# Minibinder design against a YceI-like protein from Aspergillaceae

The target is a lipid/polyisoprenoid-binding YceI-like domain-containing protein from Aspergillaceae.

Target sequence: MSQLSGFPTVRPAYILKLQVGEGQPVGTETSLPIAHVTGSQSNHVAVGETSSGSTFVHYVTPGGSISTVDGFSPSIDAEVVFAGDWLYFDPDQQHTRMNVKGVARTTEGEVSFKEAFNKTQLTNHQGINFAYSGVSGVSPDLGAIFQGQPKTIPFGLSTVNPTFEVGHPRLRLLENSTWVGNGRFLLDGDKLYVEVRISLVVASEDMD

Starting binder sequence: SNPYAPLMAGVPPAEQRRMYAILAEAQRLWDEMMRIQAQIDASTSRRERRRLQREISRVDAEQNALFAELERRQARARQ

Computed backbone of the complex, before any changes:
Amino acid sequence: MSQLSGFPTVRPAYILKLQVGEGQPVGTETSLPIAHVTGSQSNHVAVGETSSGSTFVHYVTPGGSISTVDGFSPSIDAEVVFAGDWLYFDPDQQHTRMNVKGVARTTEGEVSFKEAFNKTQLTNHQGINFAYSGVSGVSPDLGAIFQGQPKTIPFGLSTVNPTFEVGHPRLRLLENSTWVGNGRFLLDGDKLYVEVRISLVVASEDMD
Amino acid sequence: SNPYAPLMAGVPPAEQRRMYAILAEAQRLWDEMMRIQAQIDASTSRRERRRLQREISRVDAEQNALFAELERRQARARQ
């Protein structure tokens, strides 16, 4: 008797990096173990504990990038113009729920032939809207970040489902595909990022 | 204006002509990818769309190889 088949596979596609700005906690006097997260430029809403028992925090992401894993098509390079996370802490204090939305702009540099070429081809269609949601486990290292101690946290706690909206027909695969992402915090020099490594979900034609 | 002119700085004219020929080939590959994309968009067959997606990925990889060659030529010419 054969093993079960028909499960999808994944192919590495893109890397999304969102620079973490300083956050301001929403709703003081919570029972959460996290005192606050540093941030800047936030238009946060002081909601605190909601009727469901969750705690809401909003974070502004001042920048970032989308790059393409070598070998994946279509190839894109983009800079994040704006993103934000409408982040919920579950009442169990063991899980958070990410709700990220943002916009990126393709090809901003003239440092390479590929970037210059892409700029000429994608004129007037440079925008990439993106969003993702997902669940992350809470760990002491995550708590430290929320208390203003930036550090790299390895993969293993956070997975997300990204979506995209694009204007250029060459990029339409982004809209017409199912994506999954593996998330982490990445400290690179003095800048902290949320890094999401995005894979294409590939449907199986296998039948048991 | 010419978006590649800054990237050509320090490259001898004869080599620049060769590099512009490579850019013209990159354009041909882009145009081919646009034609394949139109076929993907018009297709109602999942099997056909997968075949076309593999083909467009092959052309994309060929184009990326051209950009890699341009970078090698630029670096070599500036030494």

All structures and outcomes here are computed predictions, and none has been tested experimentally.

## Trial 1: Y4->F

The binder's Y4, in helix 1, rests against the target's A116 and F117. With Y4->F, computed binding goes down, and the model cannot place the binder reliably. Only the hydroxyl is removed, and since it has no identified hydrogen bond to the target, the contacts leave the loss unexplained.

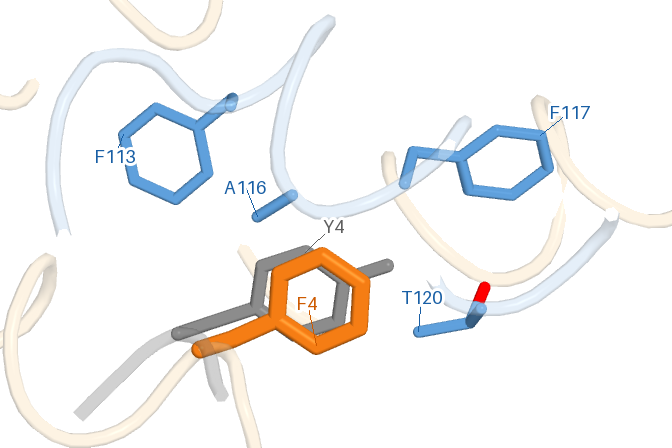
Y4->F near target F113, A116, F117 and T120, with the old side chain gray, the new one orange and target residues blue. In every panel, a dashed line is a polar contact in that particular model; only those that persist from model to model count as bonds in the text.

## Trial 2: W30->V

W30, in binder helix 2, lies against the target's F117, Q121, L122, H168 and R170 and hydrogen-bonds to Q121. W30->V gives a far poorer predicted binder, with an uncertain placement. Valine is probably too small to span this patch, and its side chain cannot hydrogen-bond.

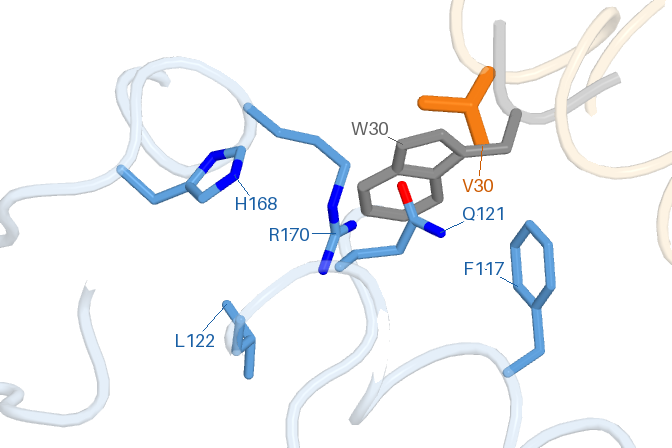
W30->V with target F117, Q121, L122, H168 and R170.

## Trial 3: A26->L

This edit enlarges A26, a helix 2 residue touching the target's F117. Computed binding falls sharply, and no dependable complex emerges. Leucine may need more room than is available beside the target's aromatic ring.

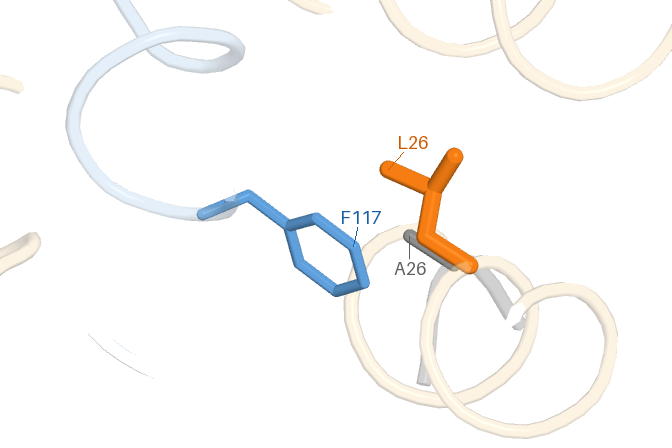
A26->L beside target F117.

## Trial 4: M33->L

The binder's M33, also in helix 2, leans on target R170. The leucine variant is a poorer predicted binder, and its position on the target is unclear. A shorter, branched side chain may fit beside the arginine less easily than a long, flexible one.

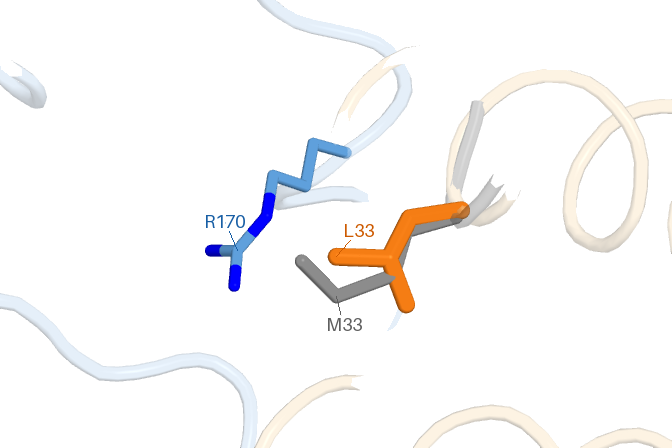
M33->L beside target R170.

## Trial 5: P3->V

P3 sits in the binder's N-terminal loop and touches target T120. Computed binding goes up with P3->V, and this design becomes the running best. V3 contacts the target's A116 instead. Removing the proline ring may free the loop to settle a small hydrophobic group against the target helix.

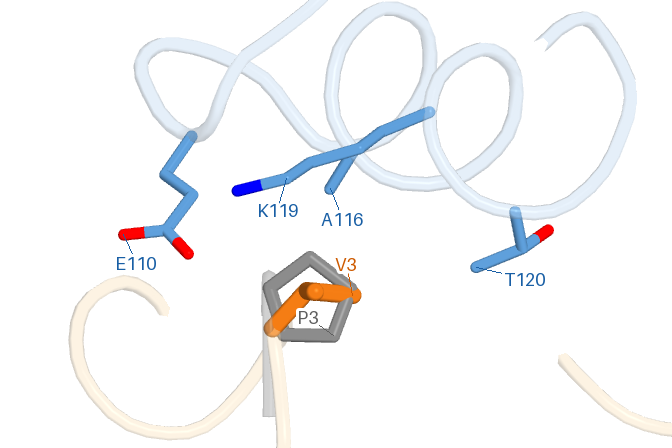
P3->V with target E110, A116, K119 and T120.

## Trial 6: D60->F

D60, in binder helix 3, touches and hydrogen-bonds to target S73, bonds to the backbone of S75 and forms a salt bridge with R170. D60->F is a much poorer predicted binder than the running best, and the model finds no convincing arrangement. Phenylalanine can supply neither the charge nor the hydrogen bonds, and its bulk probably suits this polar site badly.

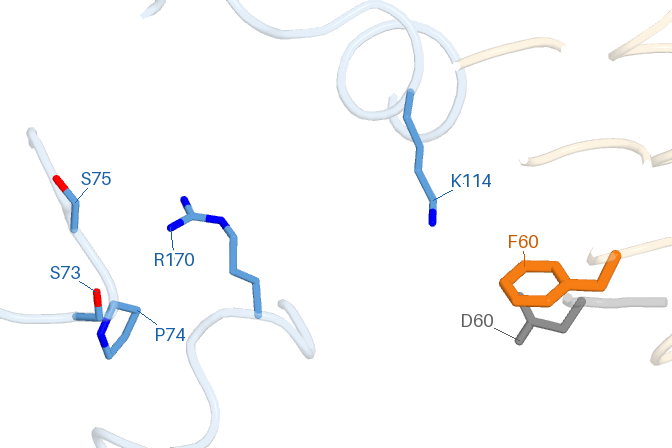
D60->F with target S73, P74, S75, K114 and R170.

## Trial 7: Q37->R

The binder's Q37 lies in helix 2 against target P169 and R170. With arginine here, computed binding drops steeply and the docking becomes uncertain. A longer, positively charged side chain may crowd the site and be repelled by the target's R170 and nearby R172.

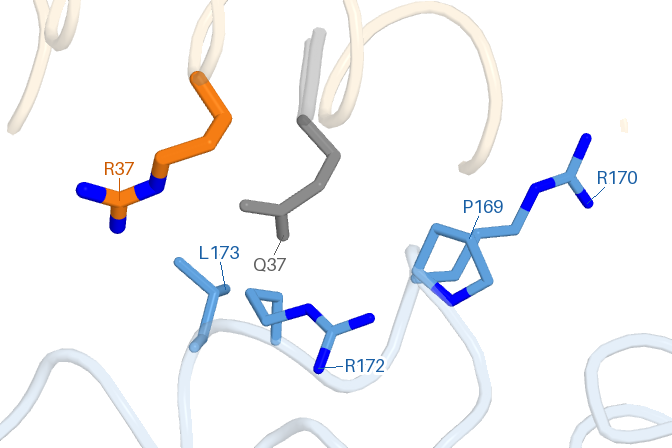
Q37->R with target P169, R170, R172 and L173.

## Trial 8: M33->Q

Binder M33, still resting on target R170, now becomes glutamine. The result is a better predicted binder, and the running best now carries P3->V/M33->Q.

Q33 hydrogen-bonds to R170, and the binder's D60 gains a further hydrogen bond to target S75. Unlike leucine, glutamine keeps roughly methionine's reach, and it adds an amide oxygen that can accept a bond from arginine. That pairing likely accounts for at least part of the gain.

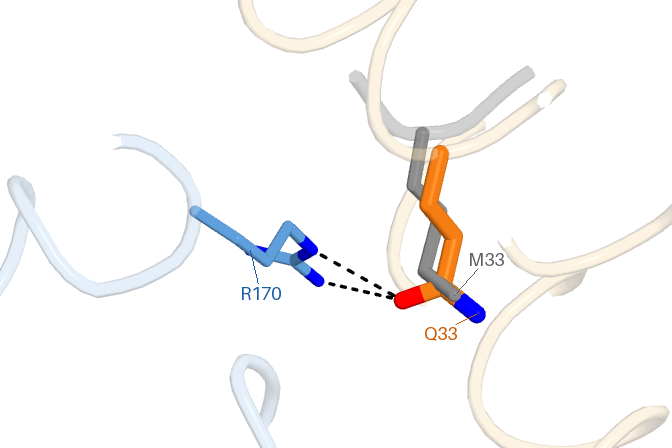
M33->Q beside target R170.

## Trial 9: L23->P

L23, in binder helix 2, makes a hydrophobic contact with target F113. Computed binding goes down a long way with L23->P, and the binder has no well-defined placement. Proline lacks the backbone NH that a helix needs, so distortion of helix 2 may matter as much as the removal of leucine.

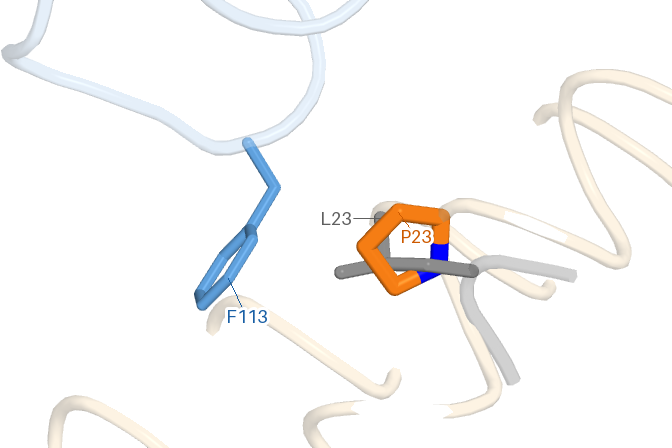
L23->P beside target F113, with the variant superimposed on the earlier design's pose.

## Trial 10: W30->Y

Tyrosine replaces binder W30, which bonds to target Q121 and also touches F117, L122, H168 and R170. This variant is a far poorer predicted binder, without a trustworthy pose. Aromatic character alone appears insufficient: tyrosine has a smaller ring system and holds its hydrogen-bond donor in a different place.

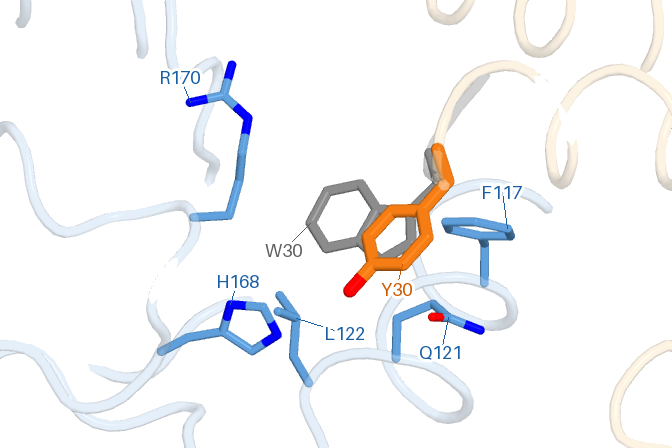
W30->Y, overlaid on the earlier design's pose, with target F117, Q121, L122, H168 and R170.

## Trial 11: F67->E

F67, in binder helix 3, nestles against the target's F113, K114 and F117. F67->E sends computed binding sharply down and leaves the complex ill defined. Glutamate could in principle pair with K114, but losing the ring and placing a charge beside the target's phenylalanines probably costs much more.

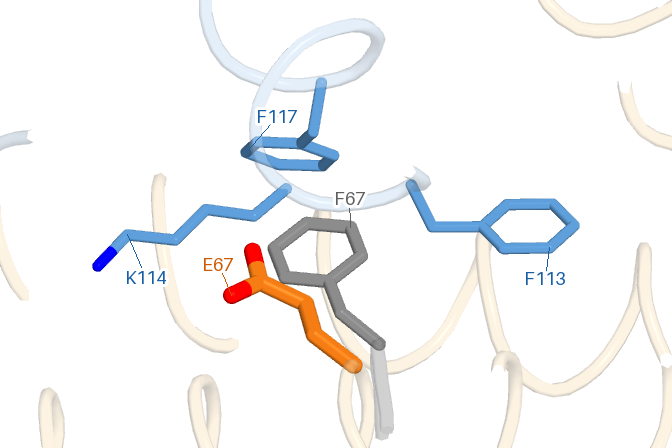
F67->E with target F113, K114 and F117.

## Trial 12: R46->F

The binder's R46, in helix 3, only grazes target E205. Computed binding is about the same with R46->F, so the edit is not carried forward. F46 lies against E205, and the neighbouring binder residue R47 forms a salt bridge with that glutamate. These new contacts seem too peripheral to add much.

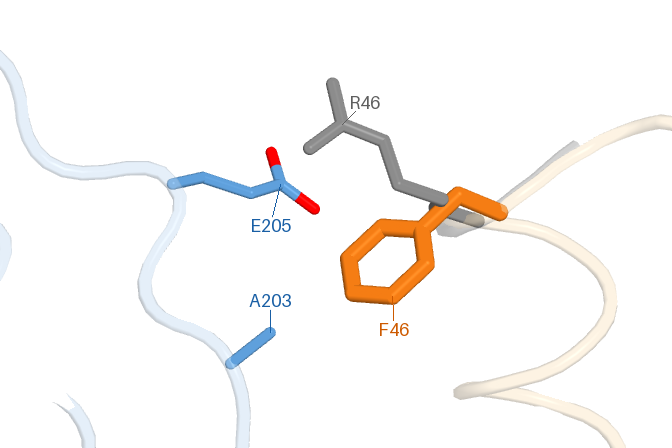
R46->F with target A203 and E205.

## Trial 13: R50->H

One helical turn along, binder R50 forms a salt bridge with target E205. R50->H leaves computed binding essentially unchanged, and the running best keeps its arginine. H50 makes only marginal contact with E205. The salt bridge therefore appears dispensable, perhaps because water competes for charges at the edge of an interface.

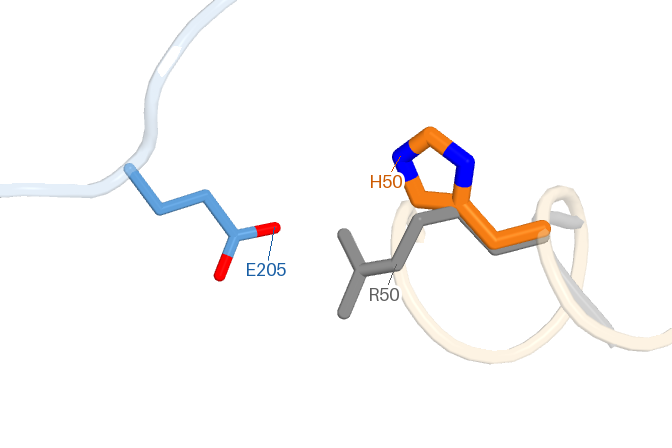
R50->H beside target E205.

## Trial 14: F67->D

Aspartate takes the place of binder F67, the ring that meets target F113, K114 and F117. The design is a much poorer predicted binder, and the model is unsure where it sits. As with glutamate, the likely cause is the exchange of a large hydrophobic group for a charge on a mostly nonpolar patch.

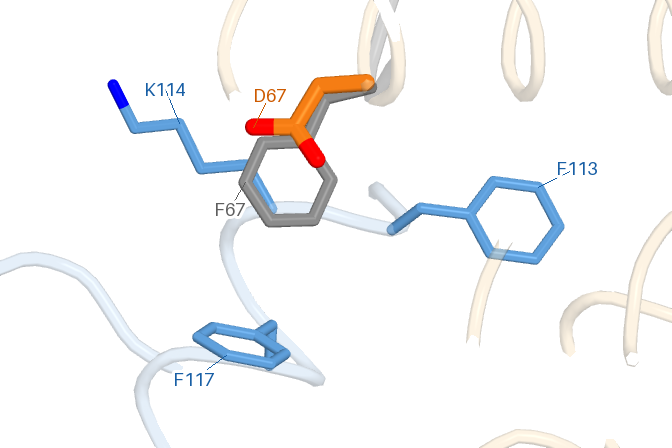
F67->D, superimposed on the earlier design's pose, with target F113, K114 and F117.

## Trial 15: W30->H

This edit puts histidine at binder W30, whose indole reaches target F117, L122, H168 and R170 and bonds to Q121. Computed binding falls heavily, with no reliable docking. Histidine offers a ring NH but much less surface. Together with valine and tyrosine, it suggests that the site depends on tryptophan's full size and shape.

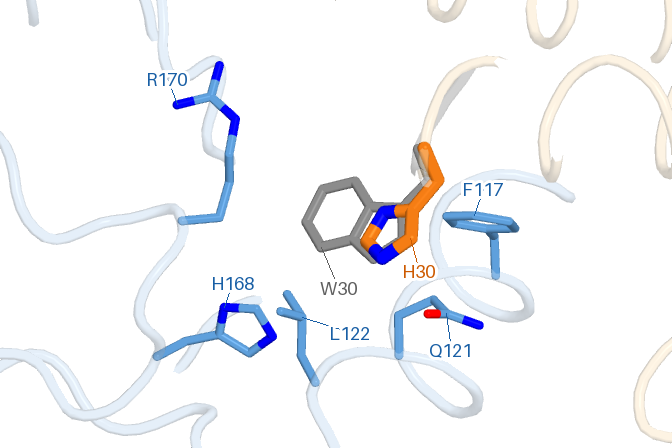
W30->H, laid over the earlier design's pose, with target F117, Q121, L122, H168 and R170.

## Trial 16: N64->D

In the running best, N64 of helix 3 hydrogen-bonds to the target's S75 and K114. N64->D makes a poorer predicted binder.

D64 forms a salt bridge with K114 but no longer bonds to S75. Elsewhere, binder D60 loses a hydrogen bond to S75 and binder E71 loses contact with target S112, while binder Q53 comes to touch target L173. Aspartate cannot donate a hydrogen bond as asparagine does, and its charge next to D60 may unsettle the network around S75 by more than the salt bridge repays.

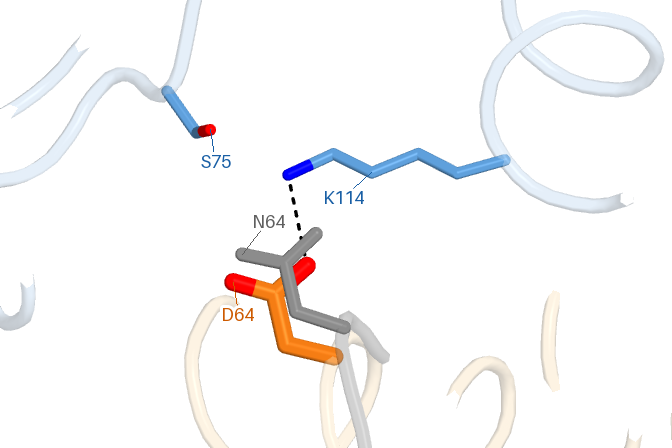
N64->D with target S75 and K114.

## Trial 17: Q37->H

Binder Q37 both touches and hydrogen-bonds to target R170 in the running best. With Q37->H, computed binding goes down by a wide margin, and the binder's placement is doubtful. The rigid ring may be unable to put an acceptor where the flexible amide does. The arginine and histidine results both point to a preference for glutamine's shape and neutral amide.

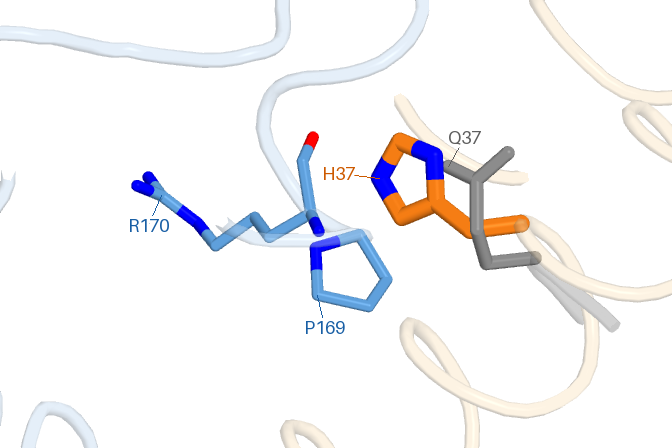
Q37->H with target P169 and R170.

## What this target wants from a binder

The best design overall carries P3->V/M33->Q. It is a far better predicted binder than the starting design, and its interface is modelled with confidence.

Final binder sequence: SNVYAPLMAGVPPAEQRRMYAILAEAQRLWDEQMRIQAQIDASTSRRERRRLQREISRVDAEQNALFAELERRQARARQ

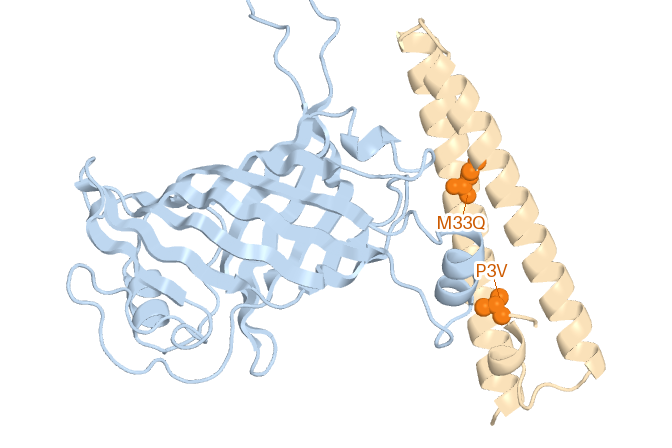
The whole final complex, with the target pale blue, the binder pale orange and side chains that differ from the start as orange spheres.

The predictions favor hydrophobic cover for the target helix bearing F113, A116 and F117. On the binder, that means keeping F67, L23 and Y4, a small residue at position 26, and valine rather than proline at position 3. Binder L7, M8, M19 and L70 also surround target F113, though their importance is untested. W30 links this helix to the target's H168 and R170 loop, and none of the smaller replacements tried stands in for it.

Around target R170 and S75, the predictions favor well-placed polar groups: glutamine at binder positions 33 and 37, aspartate at 60 and asparagine at 64. Binder positions 46 and 50, near target E205, appear tolerant, with neither gain nor loss from the edits tried.

The predictions argue against acidic residues at binder positions 64 and 67, extra bulk at 26, an aromatic ring at 60, leucine at 33, arginine or histidine at 37, and proline at 23 within helix 2. A new salt bridge is not enough by itself to raise computed binding, so the bonds it displaces need to be weighed too.